The surface this nanobody covers on Protein yippee-like, from gobies (Gobiidae), is made of strands, neighbouring loops and a helical stretch, with nonpolar side chains lying among polar and charged ones. Every structure and outcome here is a computational prediction, with no experimental measurement behind it.

Target sequence, possibly a single domain of the protein: MDRQWMTFHCEKCNTVLGDGLSVCGEVKSINCIVLLKVTKDIVINDKKETGQKGDLAHCIYSVLSCRCCRSVVGRIIVSSSAQFSNYRSLFLLQKSKINCYLLDSTSLVKATSMSFDVKPLVESMKEMMLKFETIKSRITYVKQELANSTFSSC

Starting nanobody: QVQLQESGGGLVQPGGSLRLSCAASGFDSWINVMGWFRQAPGKEREFVAASYRYLGETNYADSVKGRFTISTDNAKNTVYLQMNSLNSGDTAVYYCAAGRGFPGVEDLEKFMLYWGQGTQVTVSS

Here is the predicted structure of the unmutated complex.
């Protein structure tokens, strides 16, 4: 996928925060990229916050900040309404705080100027789980059964 | 690549206690759950306990609830299993596992991608 060939950078200090391999979606209403994993340079604030407005109202989350410059770059949802229950434990990076480095064109663009594919979250996670199993392709029949039985019920 | 190393197994008398540790080498923020499974001779591997890293939640199998406690040291990427009031039914090889799952999901084992080699716990009379 073309988005596998990009990295995500803090817009203030250029620290690498993630890459396109980890992208599993976008939440347009709150202008966030959804990642399965981030680099060690994302710091998760221990203090929980409660959303006050909009789609995040009544959600409980922790703030994500850049280790280098301490800028707030996103959230990780801990507790939510049913609408956002599938986003729990995922890293939501605020597009206004992120620049994308495109490896193919060797160019840096603002994440706000980009659109990420809008596959259903469960489908994106299933694809990424299968990729991890393929890369790890150690002989274990259990992992093939796990991939087939778990995500087929969604 | 993430590697898991268990320690703390051994021989203990009924009613005794053991504390297992599992250290993860390598960083992978994709991992949101670490836990313990066990396998007694001639039986299927079964769930024991899990801790959800970013959610602050823990789950236990009914057979160990109240006797076992899972805890974590996130700075060291280490999970612990404190095992109290041990009985002969707790004799098994205990495996540490790590992966990505959700609290309350059935069959959490299917979401585990990394496994330790196991540590033997024997409760003998």
């Amino acid at each position: 996928m073309d988005r596998q060939w990009m990295t995500f950078h803090c817009e203030k200090c250029n620290t690498v925060l993630g890459d396109g391999l980890s992208v599993c979606g976008e939440v347009k209403s709150i202008n966030c990229i959804v990642l399965l994993k981030v680099t060690k340079d994302i710091v998760i604030n221990d203090k929980k916050e409660t959303g006050q407005k909009g789609d995040l109202a009544h959600c409980i989350y922790s703030v994500l900040s850049c280790r280098c410059c301490r800028s707030v770059v996103g959230r990780i949802i801990v507790s939510s309404s049913a609408q956002f229950s599938n986003y729990r434990s995922l890293f939501l990076l605020q597009k206004s705080k992120i620049n994308c480095y495109l490896l193919d064109s060797t160019s840096l663009v603002k994440a706000t100027s980009m659109s990420f594919d809008v596959k259903p979250l469960v489908e994106s996670m299933k694809e990424m789980m299968l990729k991890f199993e393929t890369i790890k392709s150690r002989i274990t029949y259990v992992k093939q059964e796990l991939a087939n039985s778990t995500f087929s019920s969604c | 690549q993430v590697q898991l190393q268990e320690s703390g197994g051994g021989l203990v008398q009924p009613g005794g206690s053991l504390r297992l540790s599992c250290a993860a080498s390598g960083f992978d923020s994709w991992i949101n759950v670490m836990g313990w499974f066990r396998q007694a001779p001639g039986k299927e591997r079964e769930f024991v306990a899990a801790s959800y890293r970013y959610l602050g939640e823990t789950n236990y199998a009914d057979s160990v609830k109240g006797r076992f406690t899972i805890s974590t040291d996130n700075a060291k990427n280490t999970v612990y299993l404190q095992m109290n009031s041990l009985n002969s039914g707790d004799t098994a090889v205990y495996y540490c596992a790590a992966g990505r799952g959700f609290p309350g999901v059935e069959d959490l084992e299917k979401f585990m991608l990394y496994w330790g080699q196991g540590t033997q716990v024997t409760v003998s009379s």

Numbering runs sequentially along each chain, not by an antibody scheme. Each candidate carries mutations in the nanobody's binding loops (CDRs) and is compared with the parent, the best design so far.

At the outset, CDR1 lays Trp30 against the target's Leu36, Lys37, Met129 and Phe132. CDR2 brings Tyr54 to the target's strands, and its Glu57 forms a salt bridge with target Arg88. CDR3 reaches the helical stretch through Phe102 and Leu113.

What does L55I/K110E, in CDR2 and CDR3, do to the starting design?

Result: The candidate is a better predicted binder and becomes the parent. Leu55 packs against target Arg88 and Ser89, whereas Ile55, branched closer to the backbone, meets Val78 and Ser89. Lys110 has no steady contact, but Glu110 grazes target Lys126. A nonpolar partner for Ile55 and an opposite charge near the lysine could both help, though the pose also shifts and neither mutation can take the credit alone.

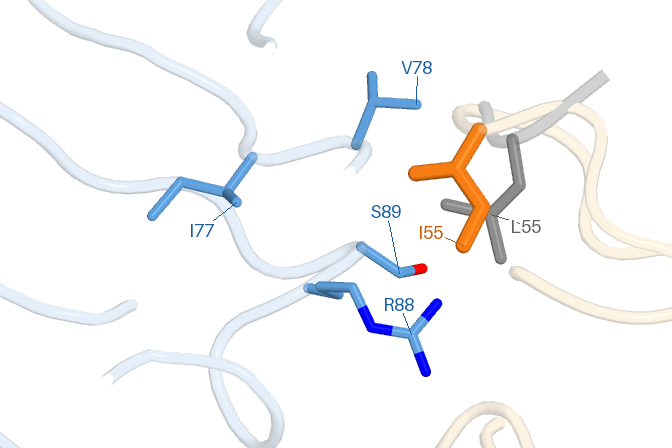
L55I beside target Val78, Arg88 and Ser89, with the old side chain gray, the new one orange and target residues blue. Throughout, dashed lines are the polar contacts of just the one model drawn; only those that persist from model to model count as bonds in the text.

How does the CDR1 pair S29R/N32L fare?

Result: Predicted binding is far weaker, and the model finds no reliable pose. In the parent, Ser29 hydrogen-bonds to the backbone of target Val38 and touches Phe91, while Asn32 hydrogen-bonds to target Ser89. Arginine may be too large for the first site, and leucine's side chain cannot hydrogen-bond at the second.

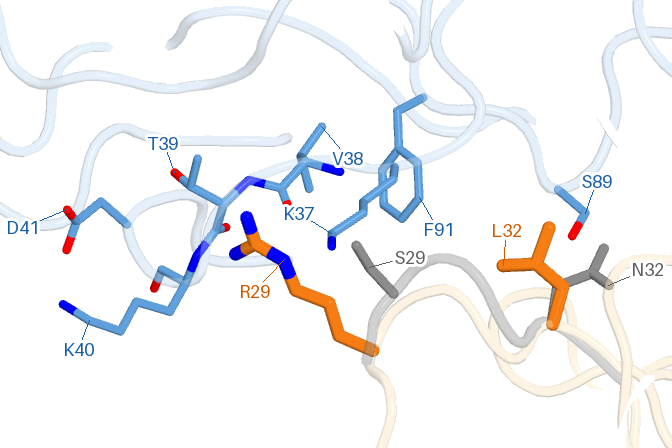
S29R/N32L laid onto the parent's pose, near target Val38, Ser89 and Phe91.

What follows when Y54H/F102L replaces aromatic residues in CDR2 and CDR3?

Result: This is a poorer predicted binder. His54 keeps tyrosine's contacts with target Ile44 and Ile76 but loses Phe91. Leu102, like phenylalanine, touches target Leu121 and Met125, but exchanges Val122 for Leu90. The smaller side chains may cover these nonpolar patches less fully; their separate effects are unknown.

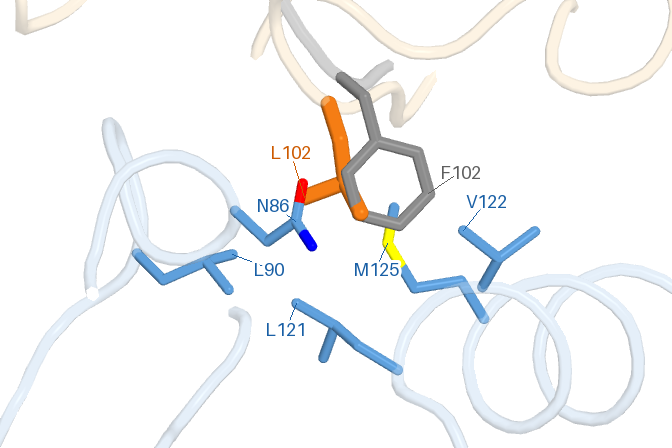
F102L among target Leu90, Leu121, Val122 and Met125.

What is the effect of L113Y in CDR3?

Result: The mutation is predicted to be tolerated, with no clear gain, so the parent stays. Leu113 rests on target Met129 and Phe132. Tyr113 still rests on Phe132 and hydrogen-bonds to the Met129 backbone, suggesting that either large side chain can serve here.

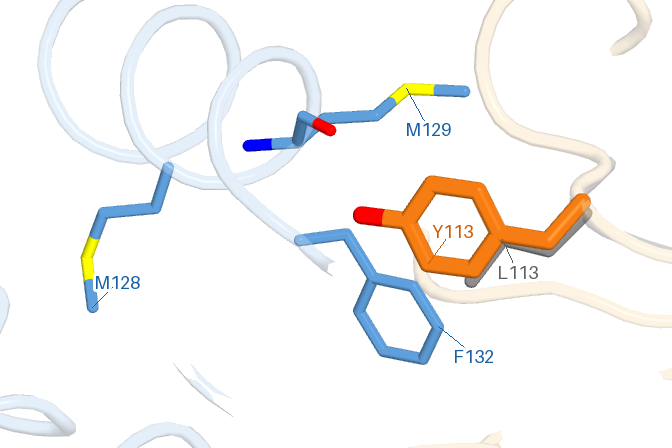
L113Y next to target Met129 and Phe132.

And I55T, which puts a hydroxyl on this CDR2 side chain?

Result: Predicted binding is weaker. Thr55 touches the same target residues as Ile55, Val78 and Ser89, so lost partners do not explain it. Threonine keeps the branching but is smaller and more polar, probably a less suitable neighbour for valine.

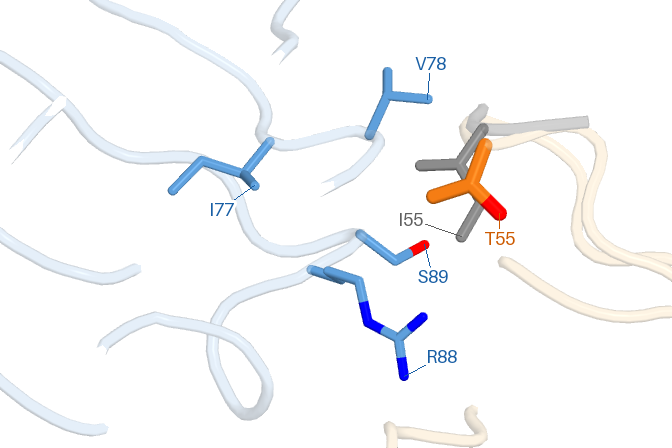
I55T beside target Val78 and Ser89.

What happens with Y54L alone, in CDR2?

Result: By the model, the candidate is much less likely to bind, and no dependable pose emerges. Tyr54 spans target Ile44, Ile76 and Phe91 in the parent. Since leucine is also hydrophobic, the site appears to need something more, perhaps the reach and flat face of the ring.

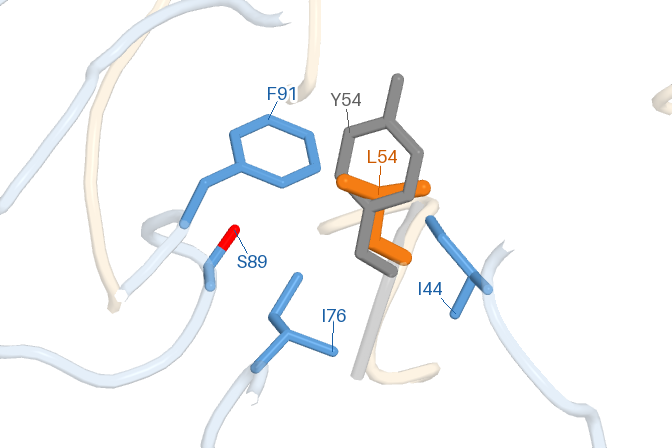
Y54L with target Ile44, Ile76 and Phe91.

How does D28S/S29K, at adjacent CDR1 positions, compare?

Result: It is predicted to be severely damaging, leaving the pose uncertain. The mutations remove Asp28's salt bridge with target Lys37 and the serine that bonds to the target's Val38 backbone. Trading a negative charge for a positive one near a lysine may be repulsive, and Lys29 may also crowd the site.

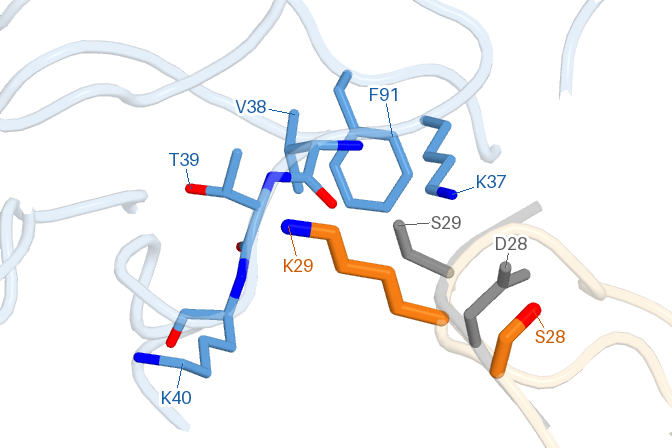
D28S/S29K laid onto the parent's pose, near target Lys37, Val38 and Lys40.

What comes of I55S/Y114H, in CDR2 and CDR3?

Result: This is a far poorer predicted binder, with no trustworthy placement. The parent's Ile55 packs on target Val78 and Ser89, and its Tyr114 on target Phe132. Serine offers even less nonpolar surface than threonine, a plausible cost, but histidine may contribute too.

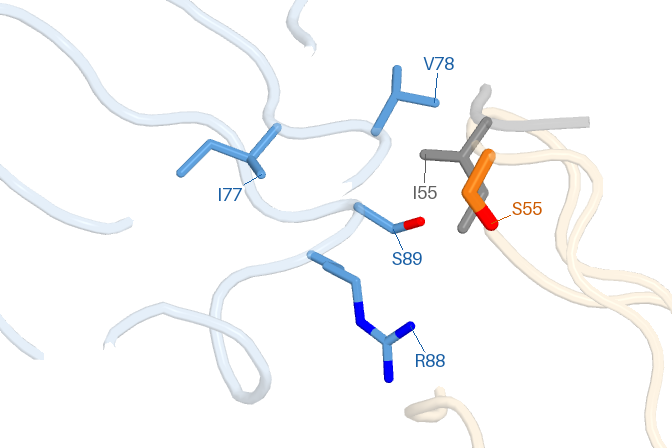
I55S with target Val78, Arg88 and Ser89.

How does the design respond to Y52W/R100I, also in CDR2 and CDR3?

Result: Predicted binding is stronger, and both mutations are carried forward. Tyr52 has no steady contact, and Trp52 only brushes target Ser89. Arg100 hydrogen-bonds to the backbone of target Leu36 and Ser89 and packs on Leu36 and Met129; Ile100 retains just the Met129 contact. The binder also loses Asp28's salt bridge and Ser29's hydrogen bond, while Ile55 gains target Ile76 and Phe102 gains target Asn86. An uncharged residue may suit the nonpolar surroundings of position 100, but the pair is not tested separately.

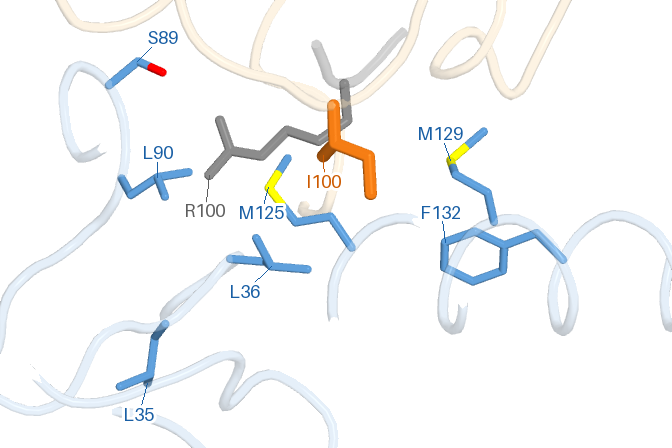
R100I among target Leu36, Ser89 and Met129.

What does a proline in CDR3, E106P, do?

Result: The mutation is predicted to be advantageous and joins the parent. Glu106 has no steady contact, and Pro106 only just reaches target Val122. Elsewhere, Asn32 gains a hydrogen bond to the target's Ser89 backbone and Ile55 leaves Ile76. The proline's own contact explains little; it may instead hold the loop in a useful shape.

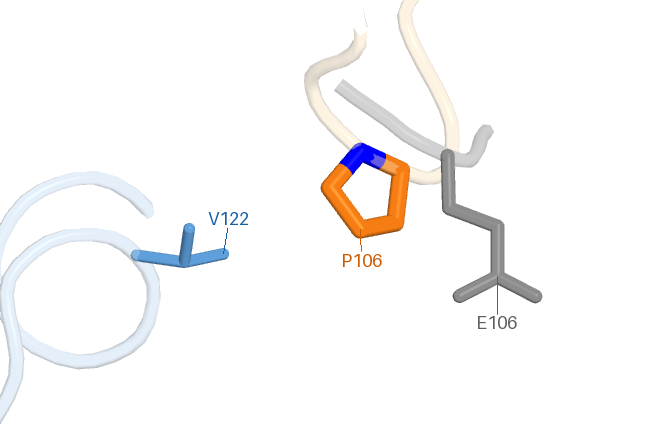
E106P near target Val122.

What about N32D, an amide-to-acid change in CDR1?

Result: The model makes this candidate far less likely to bind and cannot place it reliably. Asn32 hydrogen-bonds to the backbone of target Ser89. Aspartate is nearly the same shape but cannot donate a hydrogen bond from its side chain, and its charge may be costly to bury.

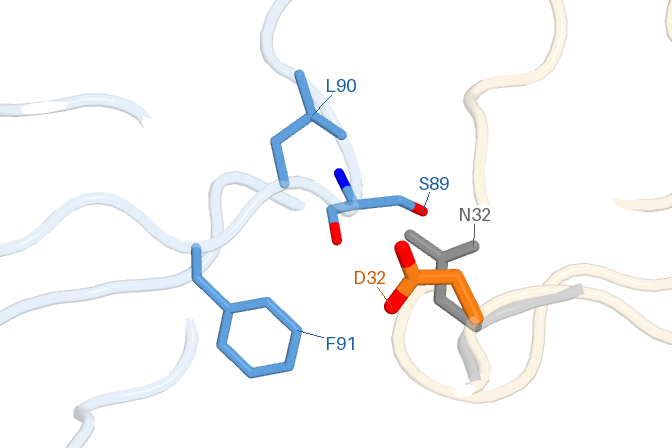
N32D laid onto the parent's pose, by target Ser89, Leu90 and Phe91.

How does Y54M/F102D, in CDR2 and CDR3, turn out?

Result: Predicted binding is much weaker, with no credible pose. In the parent, Tyr54 covers target Ile44 and Ile76, and Phe102 nestles among target Asn86, Leu121, Val122 and Met125. Methionine lacks the ring, and aspartate brings charge to a mostly nonpolar patch. Either could account for the loss.

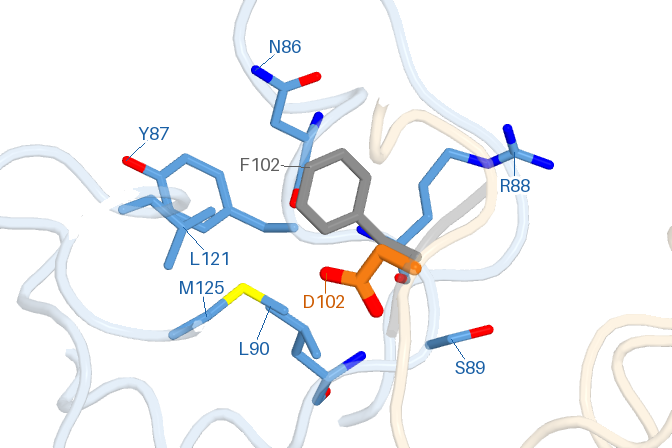
F102D laid onto the parent's pose, among target Asn86, Leu121 and Met125.

What does E110Q/L113Y do within CDR3?

Result: The candidate is a poorer predicted binder. Glu110 by now forms a salt bridge with target Lys126, which neutral Gln110 can only pack against. Tyr113 keeps leucine's partners, target Met129 and Phe132. As L113Y alone is tolerated in an earlier parent, the lost charge pair is the likelier cause.

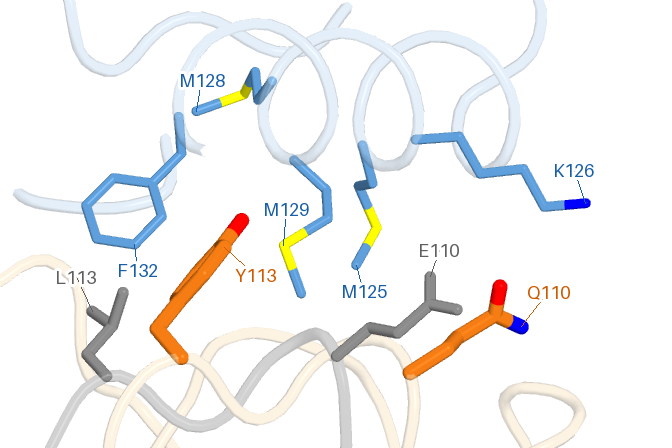
E110Q/L113Y with target Lys126, Met129 and Phe132.

How does I100T, in CDR3, compare with the parent?

Result: The change is predicted to be damaging. In this parent Ile100 packs on target Leu36, while Thr100 touches Met129 instead. Ser29 regains its bond to the target's Val38 backbone, without making up the difference. Position 100 seems to prefer the larger, wholly nonpolar side chain.

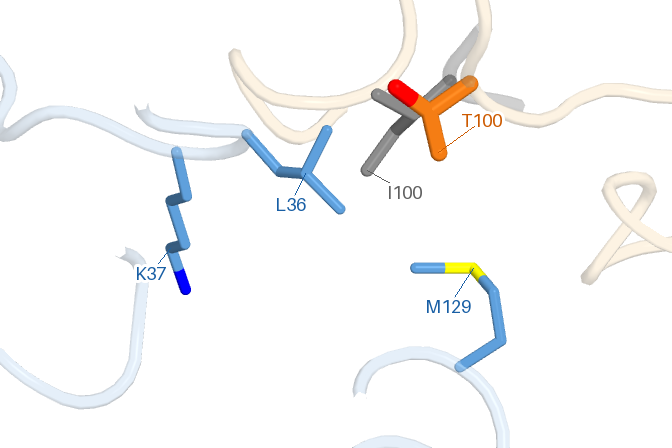
I100T near target Leu36 and Met129.

What follows from G101D/P103V, in the same loop?

Result: It is a much poorer predicted binder, and the pose shifts. Gly101 lightly touches target Arg88, Ser89, Leu90 and Met125, of which Asp101 keeps only Arg88 and Ser89. Pro103 packs on Arg88, which Val103 merely skims. Binder Glu57 swaps Arg88 for target Lys48, and Asn32 loses its hydrogen bond. Glycine and proline have unusual backbone preferences, so replacing them may reshape the loop.

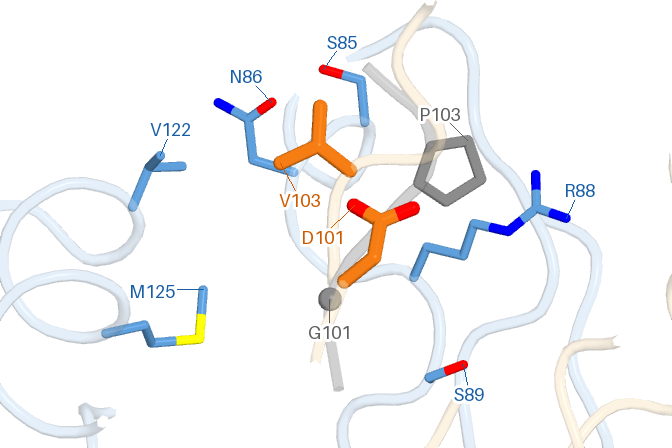
G101D/P103V near target Arg88, Ser89 and Met125.

And Y114N, further along CDR3?

Result: Predicted binding is essentially unchanged, and the parent is retained. Tyr114 hydrogen-bonds to target Lys136, whereas Asn114 has no steady contact. Binder Trp30 picks up target Ile135 and Ile139, so the bond is either dispensable or offset by that packing.

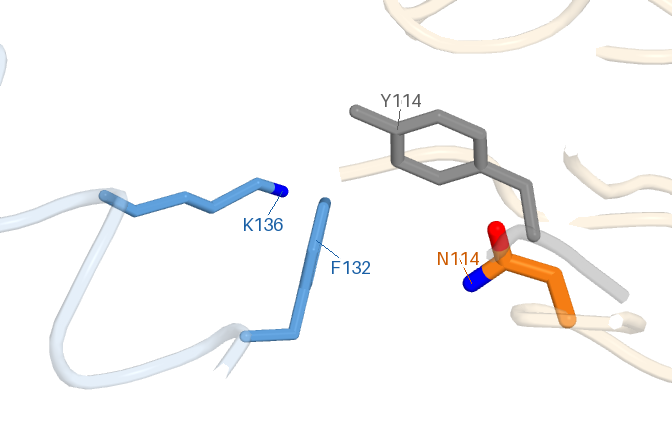
Y114N beside target Phe132 and Lys136.

What happens when I55L/L113N restores leucine in CDR2 and puts an amide in CDR3?

Result: By the model, the candidate is far less likely to bind. Leu55 keeps target Val78 but trades Ser89 for Ile76. Asn113 hardly reaches target Met129 and loses Phe132, both covered by Leu113. Binder Tyr54 loses its strand contacts and Asn32 its hydrogen bond, despite a new salt bridge from Asp28 to target Lys136. Both mutations may share in this wider disruption.

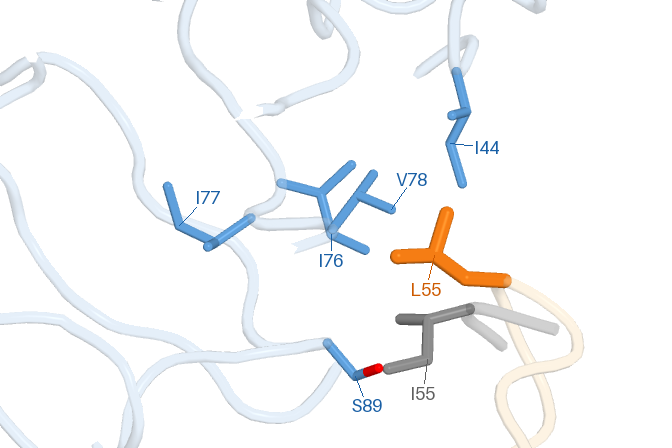
I55L, with the parent laid onto the new pose, near target Ile76, Val78 and Ser89.

How does S29W/I55Q, in CDR1 and CDR2, fare?

Result: The pair is predicted to be highly damaging, and the model settles on no convincing pose. Ser29 lies just within reach of target Thr39, Ile44 and Phe91, where tryptophan may not fit. Glutamine puts a polar group where Ile55 meets target Val78 and Ser89. The two effects cannot be separated.

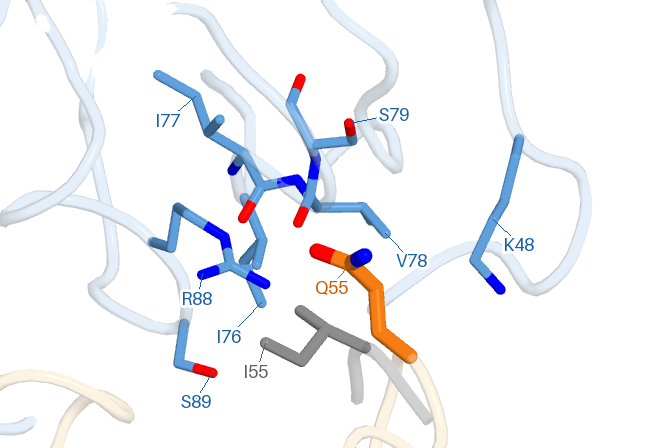
I55Q laid onto the parent's pose, near target Ile76, Val78 and Ser89.

The best design overall carries Y52W/L55I/R100I/E106P/K110E. It is a far better predicted binder than the start, and its modelled interface is confident.

Its sequence is: QVQLQESGGGLVQPGGSLRLSCAASGFDSWINVMGWFRQAPGKEREFVAASWRYIGETNYADSVKGRFTISTDNAKNTVYLQMNSLNSGDTAVYYCAAGIGFPGVPDLEEFMLYWGQGTQVTVSS

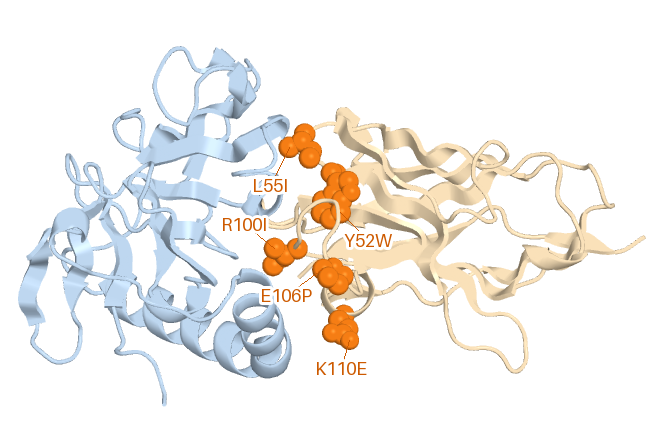
The whole final complex, with the target pale blue, the binder pale orange and side chains that differ from the start as orange spheres.

For this target, the predictions favor broad nonpolar packing. On the strands, that means tyrosine at binder position 54 over target Ile44 and Ile76, and isoleucine at 55 against Val78. In CDR3 it means isoleucine at 100 by target Leu36, phenylalanine at 102 against Leu121, Val122 and Met125, and leucine or tyrosine at 113 over Met129 and Phe132. Proline is favored at 106, perhaps for loop shape. Binder Trp30 and Phe111 add packing but are never varied.

The favored polar contacts are binder Asn32 to the target's Ser89 backbone and Glu110 to target Lys126. The untested Asp107 also pairs with Lys126, as Glu57 does with Arg88. Position 114 is more forgiving.

The predictions argue most directly against aspartate at 32, leucine at 54, and threonine at 55 or 100. On the less certain evidence of paired mutations, they also discourage large side chains at 29, aspartate at 102, asparagine at 113, and replacing Gly101 and Pro103.